Refining a nanobody against the copper chaperone PCu(A)C

The target is the copper chaperone PCu(A)C from Nocardiopsis.

Target sequence: MSVEARNARWGWEKVGATAYVYMELRNTGGRTLSLVSASSPDFTFANLVTTTDEEGERVKAGLDGITVREETVLRPGDRRVQLDAPTRPLAADEAVELVLSMSDGTRLAITAEGETAPS

Starting nanobody, numbered sequentially rather than by an antibody scheme: QVQLVESGGGLVQAGASLRLSCAASGSAVNAPYRVMGWYRQAPGKQRELVAAITWEDGYTNYADSVKGRFTISRDRAKNMVYLQMNSLKPEDTAVYYCNFYYLERRELRNSWGQGTQVTVSS

Co-folded model of the target and the binder:
């Protein structure tokens, strides 16, 4: 597997409704790859989003993909995964399962730990 | 409280199109966080998600079985959601339910319509 994810964490943006997922992605292969979609059994929606400055205003925008370089970081206020509409109640310290889909058709299963998870 | 009224179901032949509509009203219709969508239930099967849309961002989710054939859309001014169903197949036959999802004081709330029958003959 030429792409790996590390340090995946999630937290509420709107408690019980909208969450963001952050992580570090590495592409150690010699080919260009992009993260093109995500899914989670714990949320109805998963979308790639970013926040940019447009004429002095912070604007959230959807992304069709995120190019994964040797070091690509999804972080607060930047590129990240947005999850919406939980399929069940979730505590802030629970883990959330995601599947990341890459531009070459590979899928990467990851577990995102809650930002307030103990230990 | 949210009331939902569906319309647009019917009997059609395979390959045809239908457009479902759902109007939302009531005291919670303007909740600051809301998601609307469509679920369906065929005889002897569990209710399944067909399509949903986030109100603020307009992001959509579709069941794999309907991707490329169905399109969900919203009219924010009228509190309406629509499902355009193209290239209908006999396996799309089901009762279609409108759903209004919103978060109230950390609790998930769902309101459901009464359902509208869609029947697709081969």
């Amino acid at each position: 597997m030429s792409v790996e994810a590390r340090n995946a964490r999630w937290g509420w943006e709107k408690v019980g409704a909208t969450a963001y997922v952050y992580m570090e992605l590495r592409n150690t292969g010699g080919r260009t790859l992009s993260l093109v979609s995500a899914s989670s059994p714990d949320f109805t929606f998963a979308n790639l989003v970013t926040t940019t400055d447009e004429e002095g205003e912070r604007v959230k925008a959807g992304l069709d993909g995120i190019t994964v370089r040797e070091e690509t970081v999804l972080r607060p206020g930047d590129r990240r995964v947005q999850l919406d509409a939980p399929t069940r109640p979730l505590a802030a310290d629970e883990a959330v399962e995601l599947v990341l889909s890459m531009s070459d058709g590979t899928r990467l299963a990851i577990t995102a730990e809650g930002e307030t998870a103990p230990s | 409280q949210v009331q939902l009224v569906e319309s647009g179901g019917g009997l059609v032949q395979a390959g045809a199109s239908l457009r479902l509509s759902c109007a939302a009203s009531g005291s919670a219709v303007n909740a600051p966080y809301r998601v609307m969508g469509w679920y369906r239930q065929a005889p002897g099967k569990q209710r399944e998600l067909v399509a949903a849309i986030t109100w603020e961002d307009g992001y959509t989710n579709y069941a794999d079985s309907v991707k490329g054939r169905f399109t969900i859309s919203r009219d924010r001014a009228k509190n309406m959601v629509y499902l355009q169903m193209n290239s209908l197949k006999p396996e799309d036959t089901a009762v279609y339910y409108c759903n209004f999802y919103y978060l109230e004081r950390r609790e998930l709330r769902n309101s459901w319509g009464q359902g509208t029958q869609v029947t697709v003959s081969s």

Every structure and every effect on binding described here is a computational prediction, not a measurement.

Round 1 puts asparagine in place of Thr54, a residue in the binder's CDR2 loop that rests against the target's Phe45 and Asp84. The mutation is predicted to be harmful, and the starting design is kept. The variant has no reliable placement on the target, but threonine's methyl group may suit the phenyl ring better than a polar amide does.

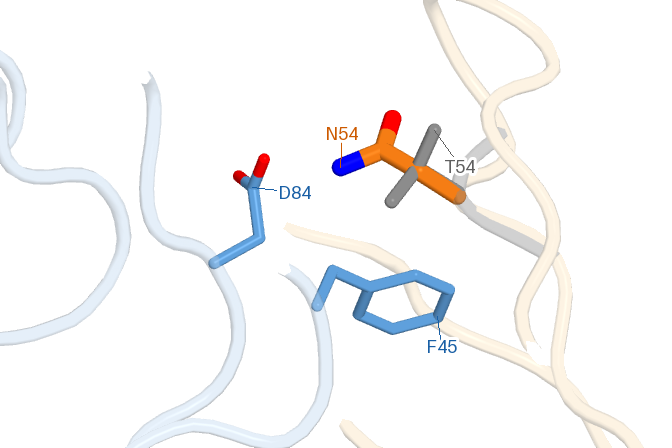
Asparagine in place of Thr54, overlaid on the earlier pose near target Phe45 and Asp84, with the old side chain gray, the new one orange and target residues blue. These views use one predicted model apiece and draw its polar contacts as dashes; the text follows the consensus of the predictions, so the two can differ.

Round 2 tries methionine in place of Leu103, which lies in CDR3 and grazes the target's Val15. The result is a predicted loss. No dependable binding pose emerges, and so faint an original contact does little to explain why.

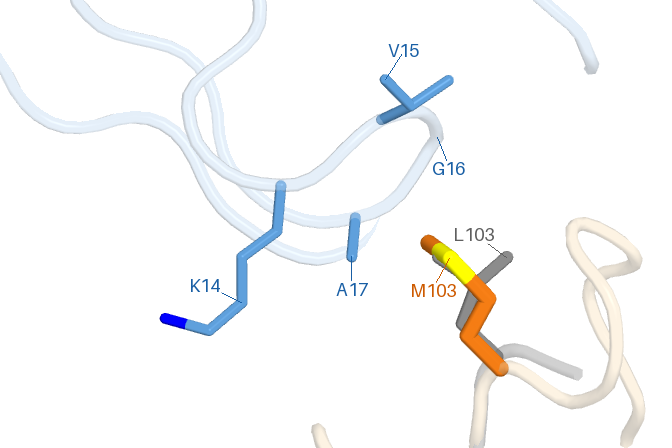
Methionine in place of Leu103, overlaid on the earlier pose near target Lys14 to Ala17.

Round 3 places serine in place of Asp57. This CDR2 aspartate forms a salt bridge with the target's Lys60 and a hydrogen bond with its Gln82, while lying near the like charge of its Asp84. The mutation is expected to reduce affinity, and the pose becomes uncertain. Giving up the salt bridge probably costs more than relieving the repulsion returns.

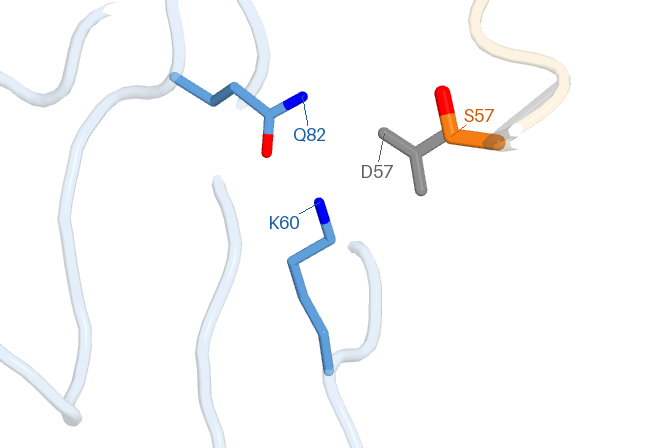
Serine in place of Asp57, overlaid on the earlier pose near target Lys60 and Gln82.

Round 4 tests methionine in place of Arg106, a CDR3 residue with no consistent target contact. The variant is a poorer predicted binder and cannot be positioned with confidence. A positive charge is gone, but the contacts offer no explanation.

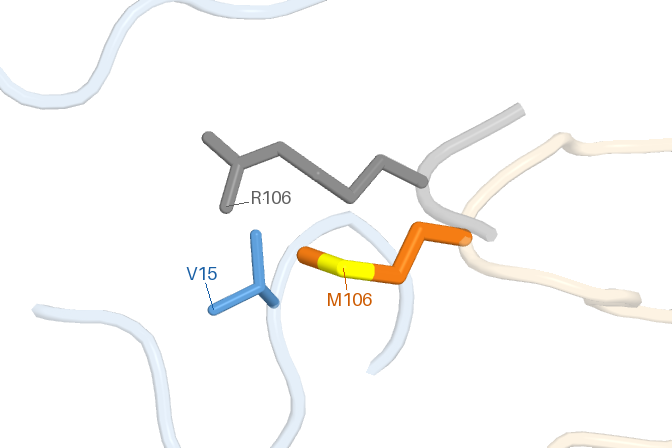
Methionine in place of Arg106, overlaid on the earlier pose near target Val15.

Round 5 combines glycine in place of Ala52 with asparagine in place of Thr54. Both original CDR2 residues lie against the target's Phe45, and the threonine also meets its Asp84. The pair is predicted to be harmful, leaving no clear pose. Both mutations plausibly remove nonpolar surface from around the ring, although asparagine is already unfavorable alone and glycine's share is unknown.

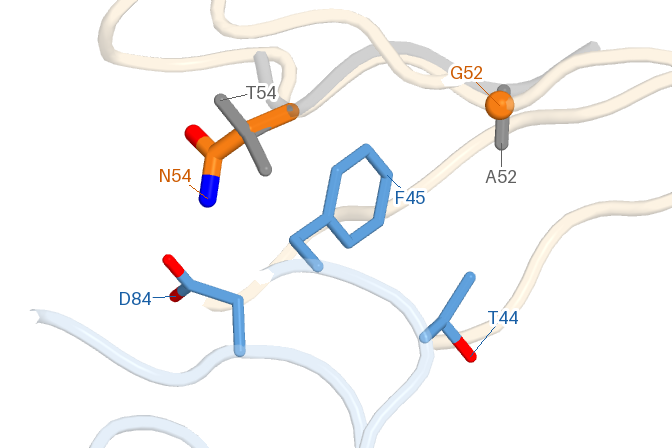
Glycine in place of Ala52 and asparagine in place of Thr54, overlaid on the earlier pose near target Thr44, Phe45 and Asp84.

Round 6 pairs glycine in place of Ala52 with isoleucine in place of Thr60, a CDR2 residue that only brushes the same target Phe45. Together they give a predicted loss, again without a trustworthy pose. Glycine removes a methyl group and loosens the backbone, which may matter, but the two effects cannot be separated.

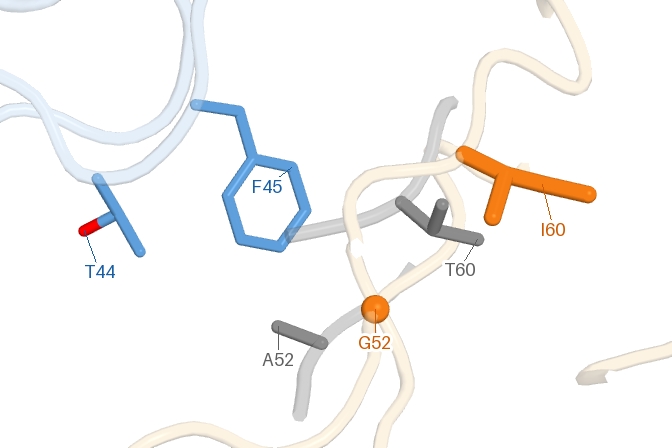
Glycine in place of Ala52 and isoleucine in place of Thr60, near target Thr44 and Phe45.

Round 7 introduces lysine in place of Tyr101, whose ring in CDR3 sits against the target's Ala85. The mutation is expected to enhance affinity greatly, and this variant becomes the best design so far. The lysine makes no consistent target contact, and the binder's Tyr33 loses a hydrogen bond to the backbone of target Ala17, so the contacts do not explain the gain. Possibly the bulky ring hinders the seating of neighboring residues, whereas a flexible lysine can turn toward solvent.

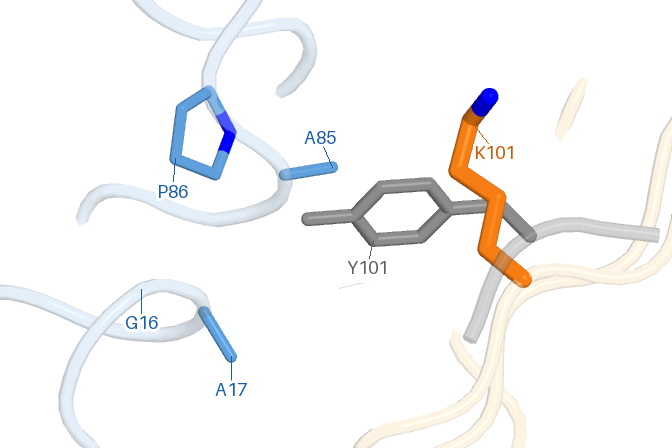
Lysine in place of Tyr101, near target Gly16, Ala17, Ala85 and Pro86.

With Lys101 carried forward, round 8 tries arginine in place of Tyr33. This CDR1 tyrosine lies against the target's Lys14, Ala17 and Asp84, and hydrogen bonds to that aspartate and the backbone of target Ala85. The predicted loss is large, and no reliable pose remains. Arginine could in principle pair with the aspartate, but it probably cannot reproduce the fit of a flat ring tipped with a hydroxyl.

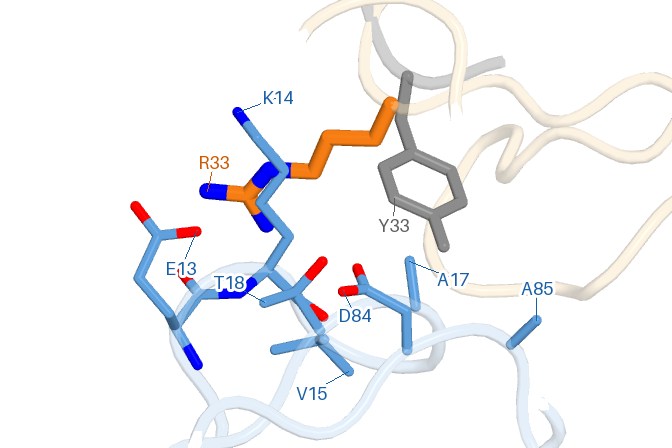
Arginine in place of Tyr33, overlaid on the earlier pose near target Lys14, Ala17, Asp84 and Ala85.

Round 9 puts arginine in place of Thr54, which still contacts the target's Phe45 and Asp84. This is a far poorer predicted binder than the best design so far. Its placement is unresolved, but the site likely needs a compact side chain more than a charge partner for the aspartate.

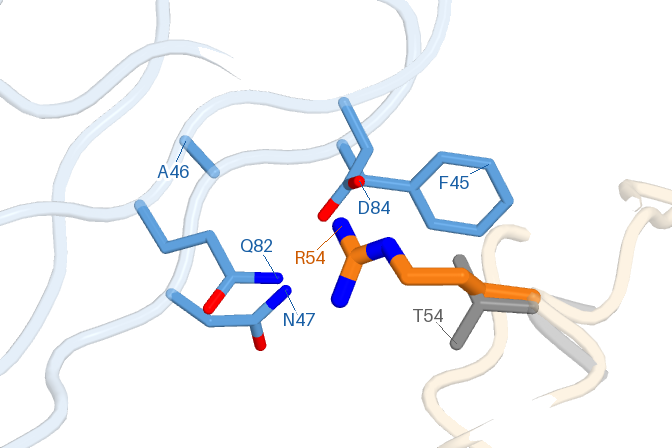
Arginine in place of Thr54, overlaid on the earlier pose near target Phe45, Asn47, Gln82 and Asp84.

Round 10 returns to asparagine in place of Thr54, beside the same two target residues, now with Lys101 in the binder. It is again predicted to be harmful. The asparagine hydrogen bonds to target Asp84 but gives up threonine's packing. Elsewhere, binder Tyr59 gains packing and a backbone hydrogen bond at target Gly62, and binder Lys101 reaches target Thr44, whose backbone loses its hydrogen bond with binder Asn61. The new contacts apparently do not repay the disturbed fit around target Phe45.

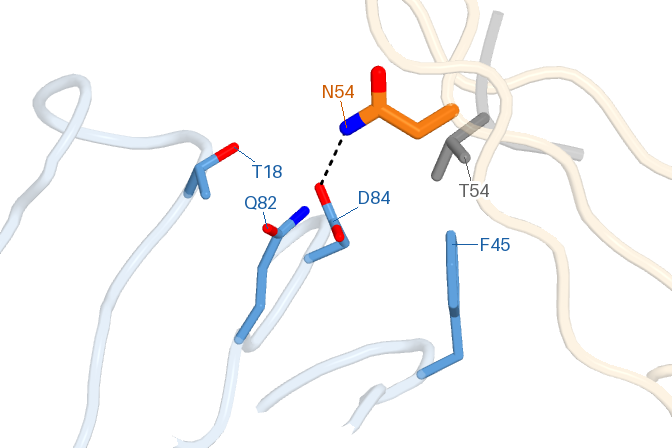
Asparagine in place of Thr54, near target Thr18, Phe45, Gln82 and Asp84.

Round 11 revisits glycine in place of Ala52 and isoleucine in place of Thr60, where the old residues touch target Phe45 firmly and lightly, respectively. The combination is expected to reduce affinity. Glycine hardly reaches the ring, and isoleucine skims target Asn47. Binder Leu49 now meets the ring and binder Tyr59 leans on target Lys60 and Gln82, but binder Asn61 again loses its hydrogen bond. Alanine's methyl group may help hold CDR2 in register, though it is not tested alone.

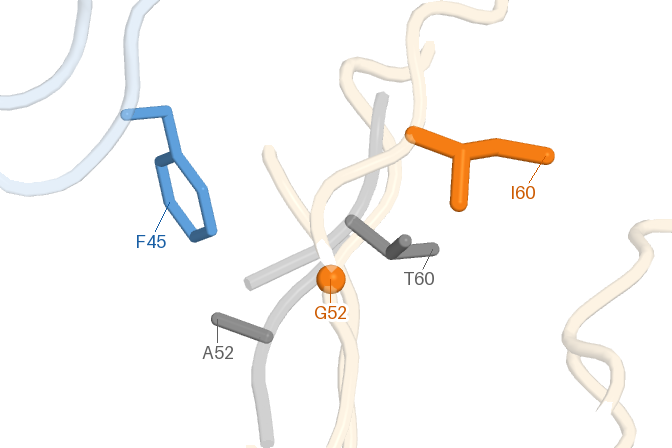
Glycine in place of Ala52 and isoleucine in place of Thr60, near target Phe45.

Round 12 tests isoleucine in place of Trp55 together with isoleucine in place of Thr60, both in CDR2. The tryptophan has no lasting target contact, and the threonine grazes target Phe45. The pair is predicted to be helpful, and both mutations join Lys101 in the best design so far. Contacts at the two positions are essentially unchanged and leave the gain unexplained. An effect on loop shape is possible, but neither mutation can take the credit alone.

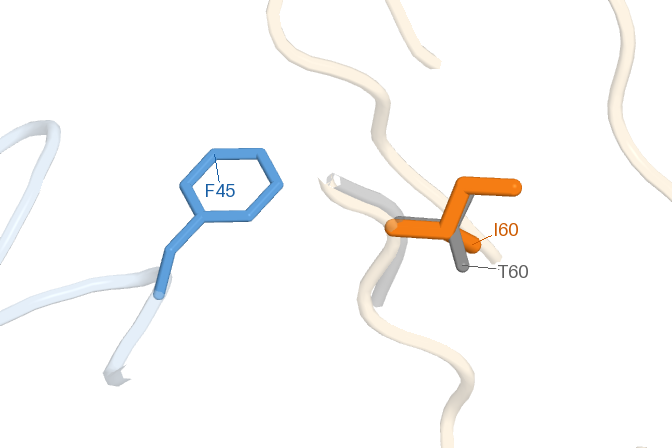
Isoleucine in place of Thr60, near target Phe45.

Round 13 tries serine in place of Leu108, a CDR3 residue resting on the target's Ala85. A large predicted loss follows, with no dependable pose. Serine is probably too short and polar to replace this hydrophobic contact.

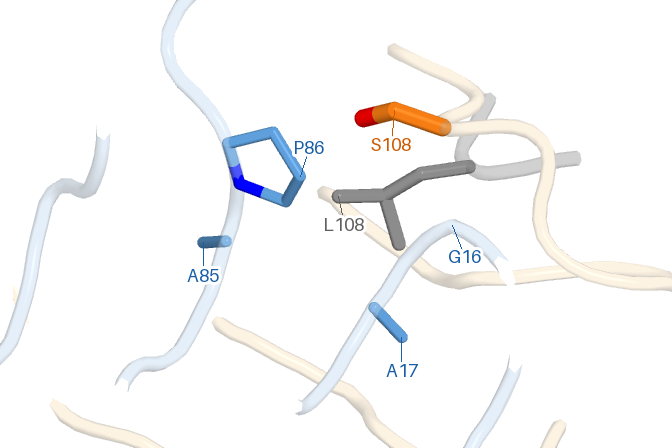
Serine in place of Leu108, overlaid on the earlier pose near target Ala17, Ala85 and Pro86.

Round 14 combines histidine in place of Tyr59 with alanine in place of Leu103. The CDR2 tyrosine covers the target's Asn47 and Val49, and the leucine now sits against its Ala17. The variant is a much poorer predicted binder, and its pose is uncertain. Shrinking both side chains may weaken two separate patches at once, in unknown proportions.

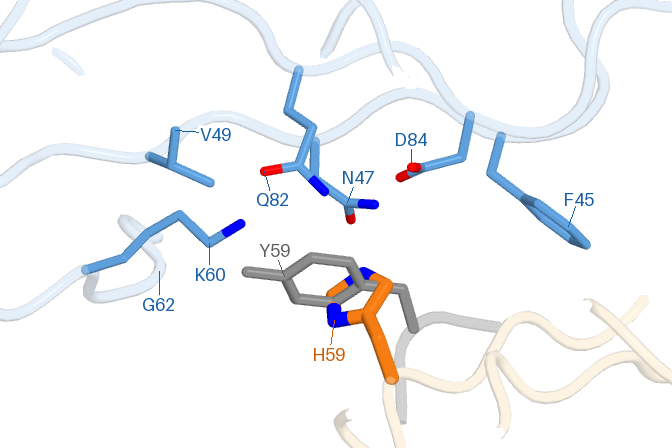
Histidine in place of Tyr59, near target Phe45, Asn47, Val49 and Lys60.

Round 15 puts tryptophan in place of Tyr33 and lysine in place of Ile53. The tyrosine contacts the target's Lys14 and Ala17 and hydrogen bonds to its Asp84, while the CDR2 isoleucine just reaches its Phe45. The pair is predicted to be very harmful, and no convincing placement is found. Tryptophan is larger and lacks the hydroxyl, and lysine brings charge to a nonpolar position, so either could be responsible.

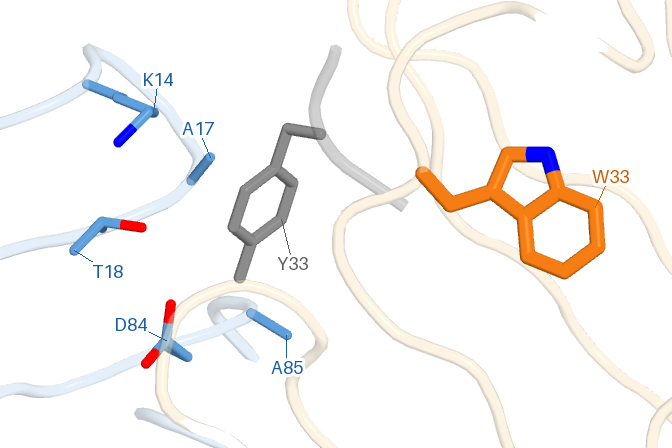
Tryptophan in place of Tyr33, overlaid on the earlier pose near target Lys14, Ala17 and Asp84.

Round 16 tests methionine in place of Leu108, the binder's contact with target Ala85. This is expected to reduce affinity. Methionine settles against target Ala17 instead, and binder Leu103 gains target Lys14, but binder Thr54 and Tyr59 lose their packing with target Asp84 and Val49, respectively. The loss is milder than with serine, suggesting that both hydrophobic bulk and leucine's branched shape count.

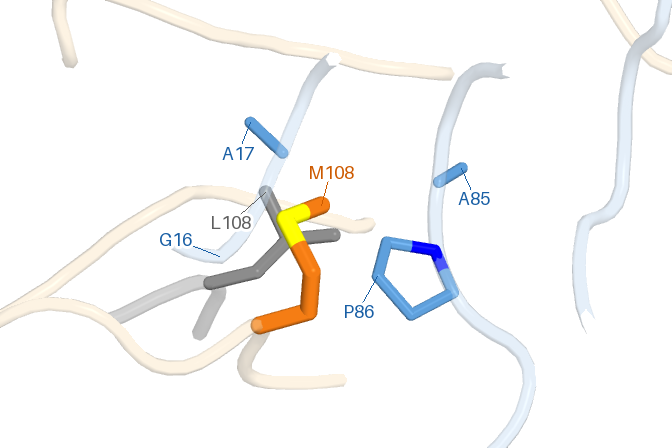
Methionine in place of Leu108, near target Gly16, Ala17, Ala85 and Pro86.

Round 17 introduces tyrosine in place of Asp57, the salt bridge partner of target Lys60. The outcome is a predicted loss. The ring makes only glancing contact with the target's Lys14, Thr18, Lys60, Gln82 and Asp84, and binder Thr54 and Tyr59 lose the same packing as in round 16. With serine also unfavorable here, the missing negative charge is the likely common cause.

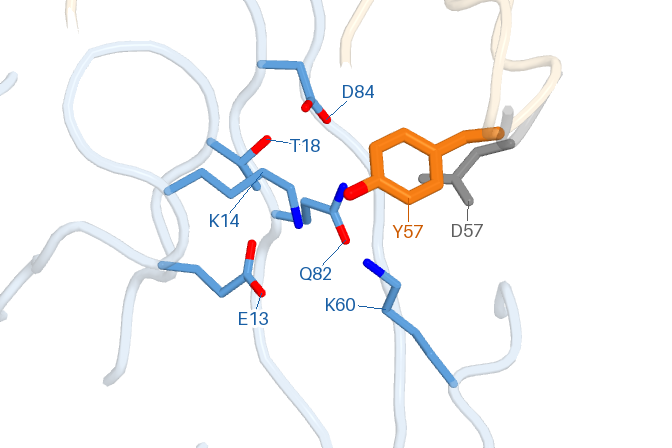
Tyrosine in place of Asp57, near target Lys14, Thr18, Lys60, Gln82 and Asp84.

Round 18 tries asparagine in place of Tyr59, which spans the target's Asn47 and Val49. The mutation is predicted to be harmful. The new side chain keeps the contact with target Asn47 but not Val49, while binder Tyr33 gains a hydrogen bond to the backbone of target Ala85 and binder Leu103 meets target Lys14. These additions seem not to make up for the reach of the aromatic ring.

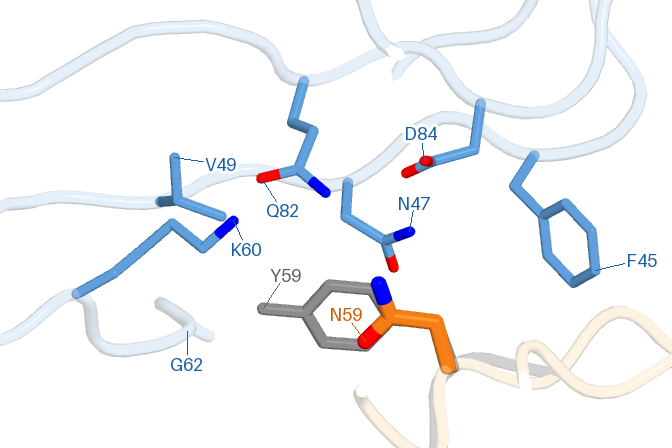
Asparagine in place of Tyr59, near target Phe45, Asn47, Val49 and Lys60.

The best design overall comes from round 12, with isoleucine in place of both Trp55 and Thr60 and lysine in place of Tyr101. It is a far better predicted binder than the starting nanobody, and its interface is modelled with moderate confidence.

Final sequence: QVQLVESGGGLVQAGASLRLSCAASGSAVNAPYRVMGWYRQAPGKQRELVAAITIEDGYINYADSVKGRFTISRDRAKNMVYLQMNSLKPEDTAVYYCNFKYLERRELRNSWGQGTQVTVSS

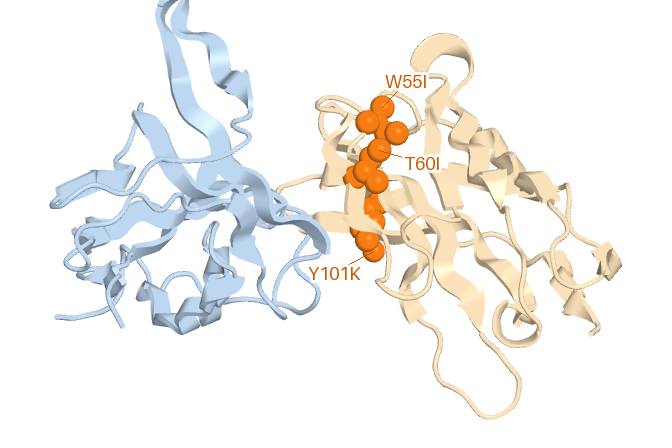
The whole final complex, with the target pale blue, the binder pale orange and the side chains that differ from the start as orange spheres.

Against this target, the predictions favor a binder that surrounds target Phe45 with compact side chains: Val35, Ala52 and Thr54, along with Asn61, which also hydrogen bonds to the backbone of target Thr44. They favor tyrosine at binder position 33, to lie against target Lys14 and Ala17 and bond to target Asp84, and another at 59, to span target Asn47 and Val49. Aspartate at 57 supplies the charge partner for target Lys60. In CDR3, Leu103, Arg106 and Leu108 cover the target's small nonpolar loop residues Ala17, Val15 and Ala85, respectively.

The predictions argue against longer polar side chains at binder position 54, loss of the negative charge at 57, a short side chain at 59, and replacement of Tyr33 or Leu108. The predicted gains come from keeping those contacts and changing their surroundings, with lysine rather than tyrosine at 101 and isoleucines together at 55 and 60.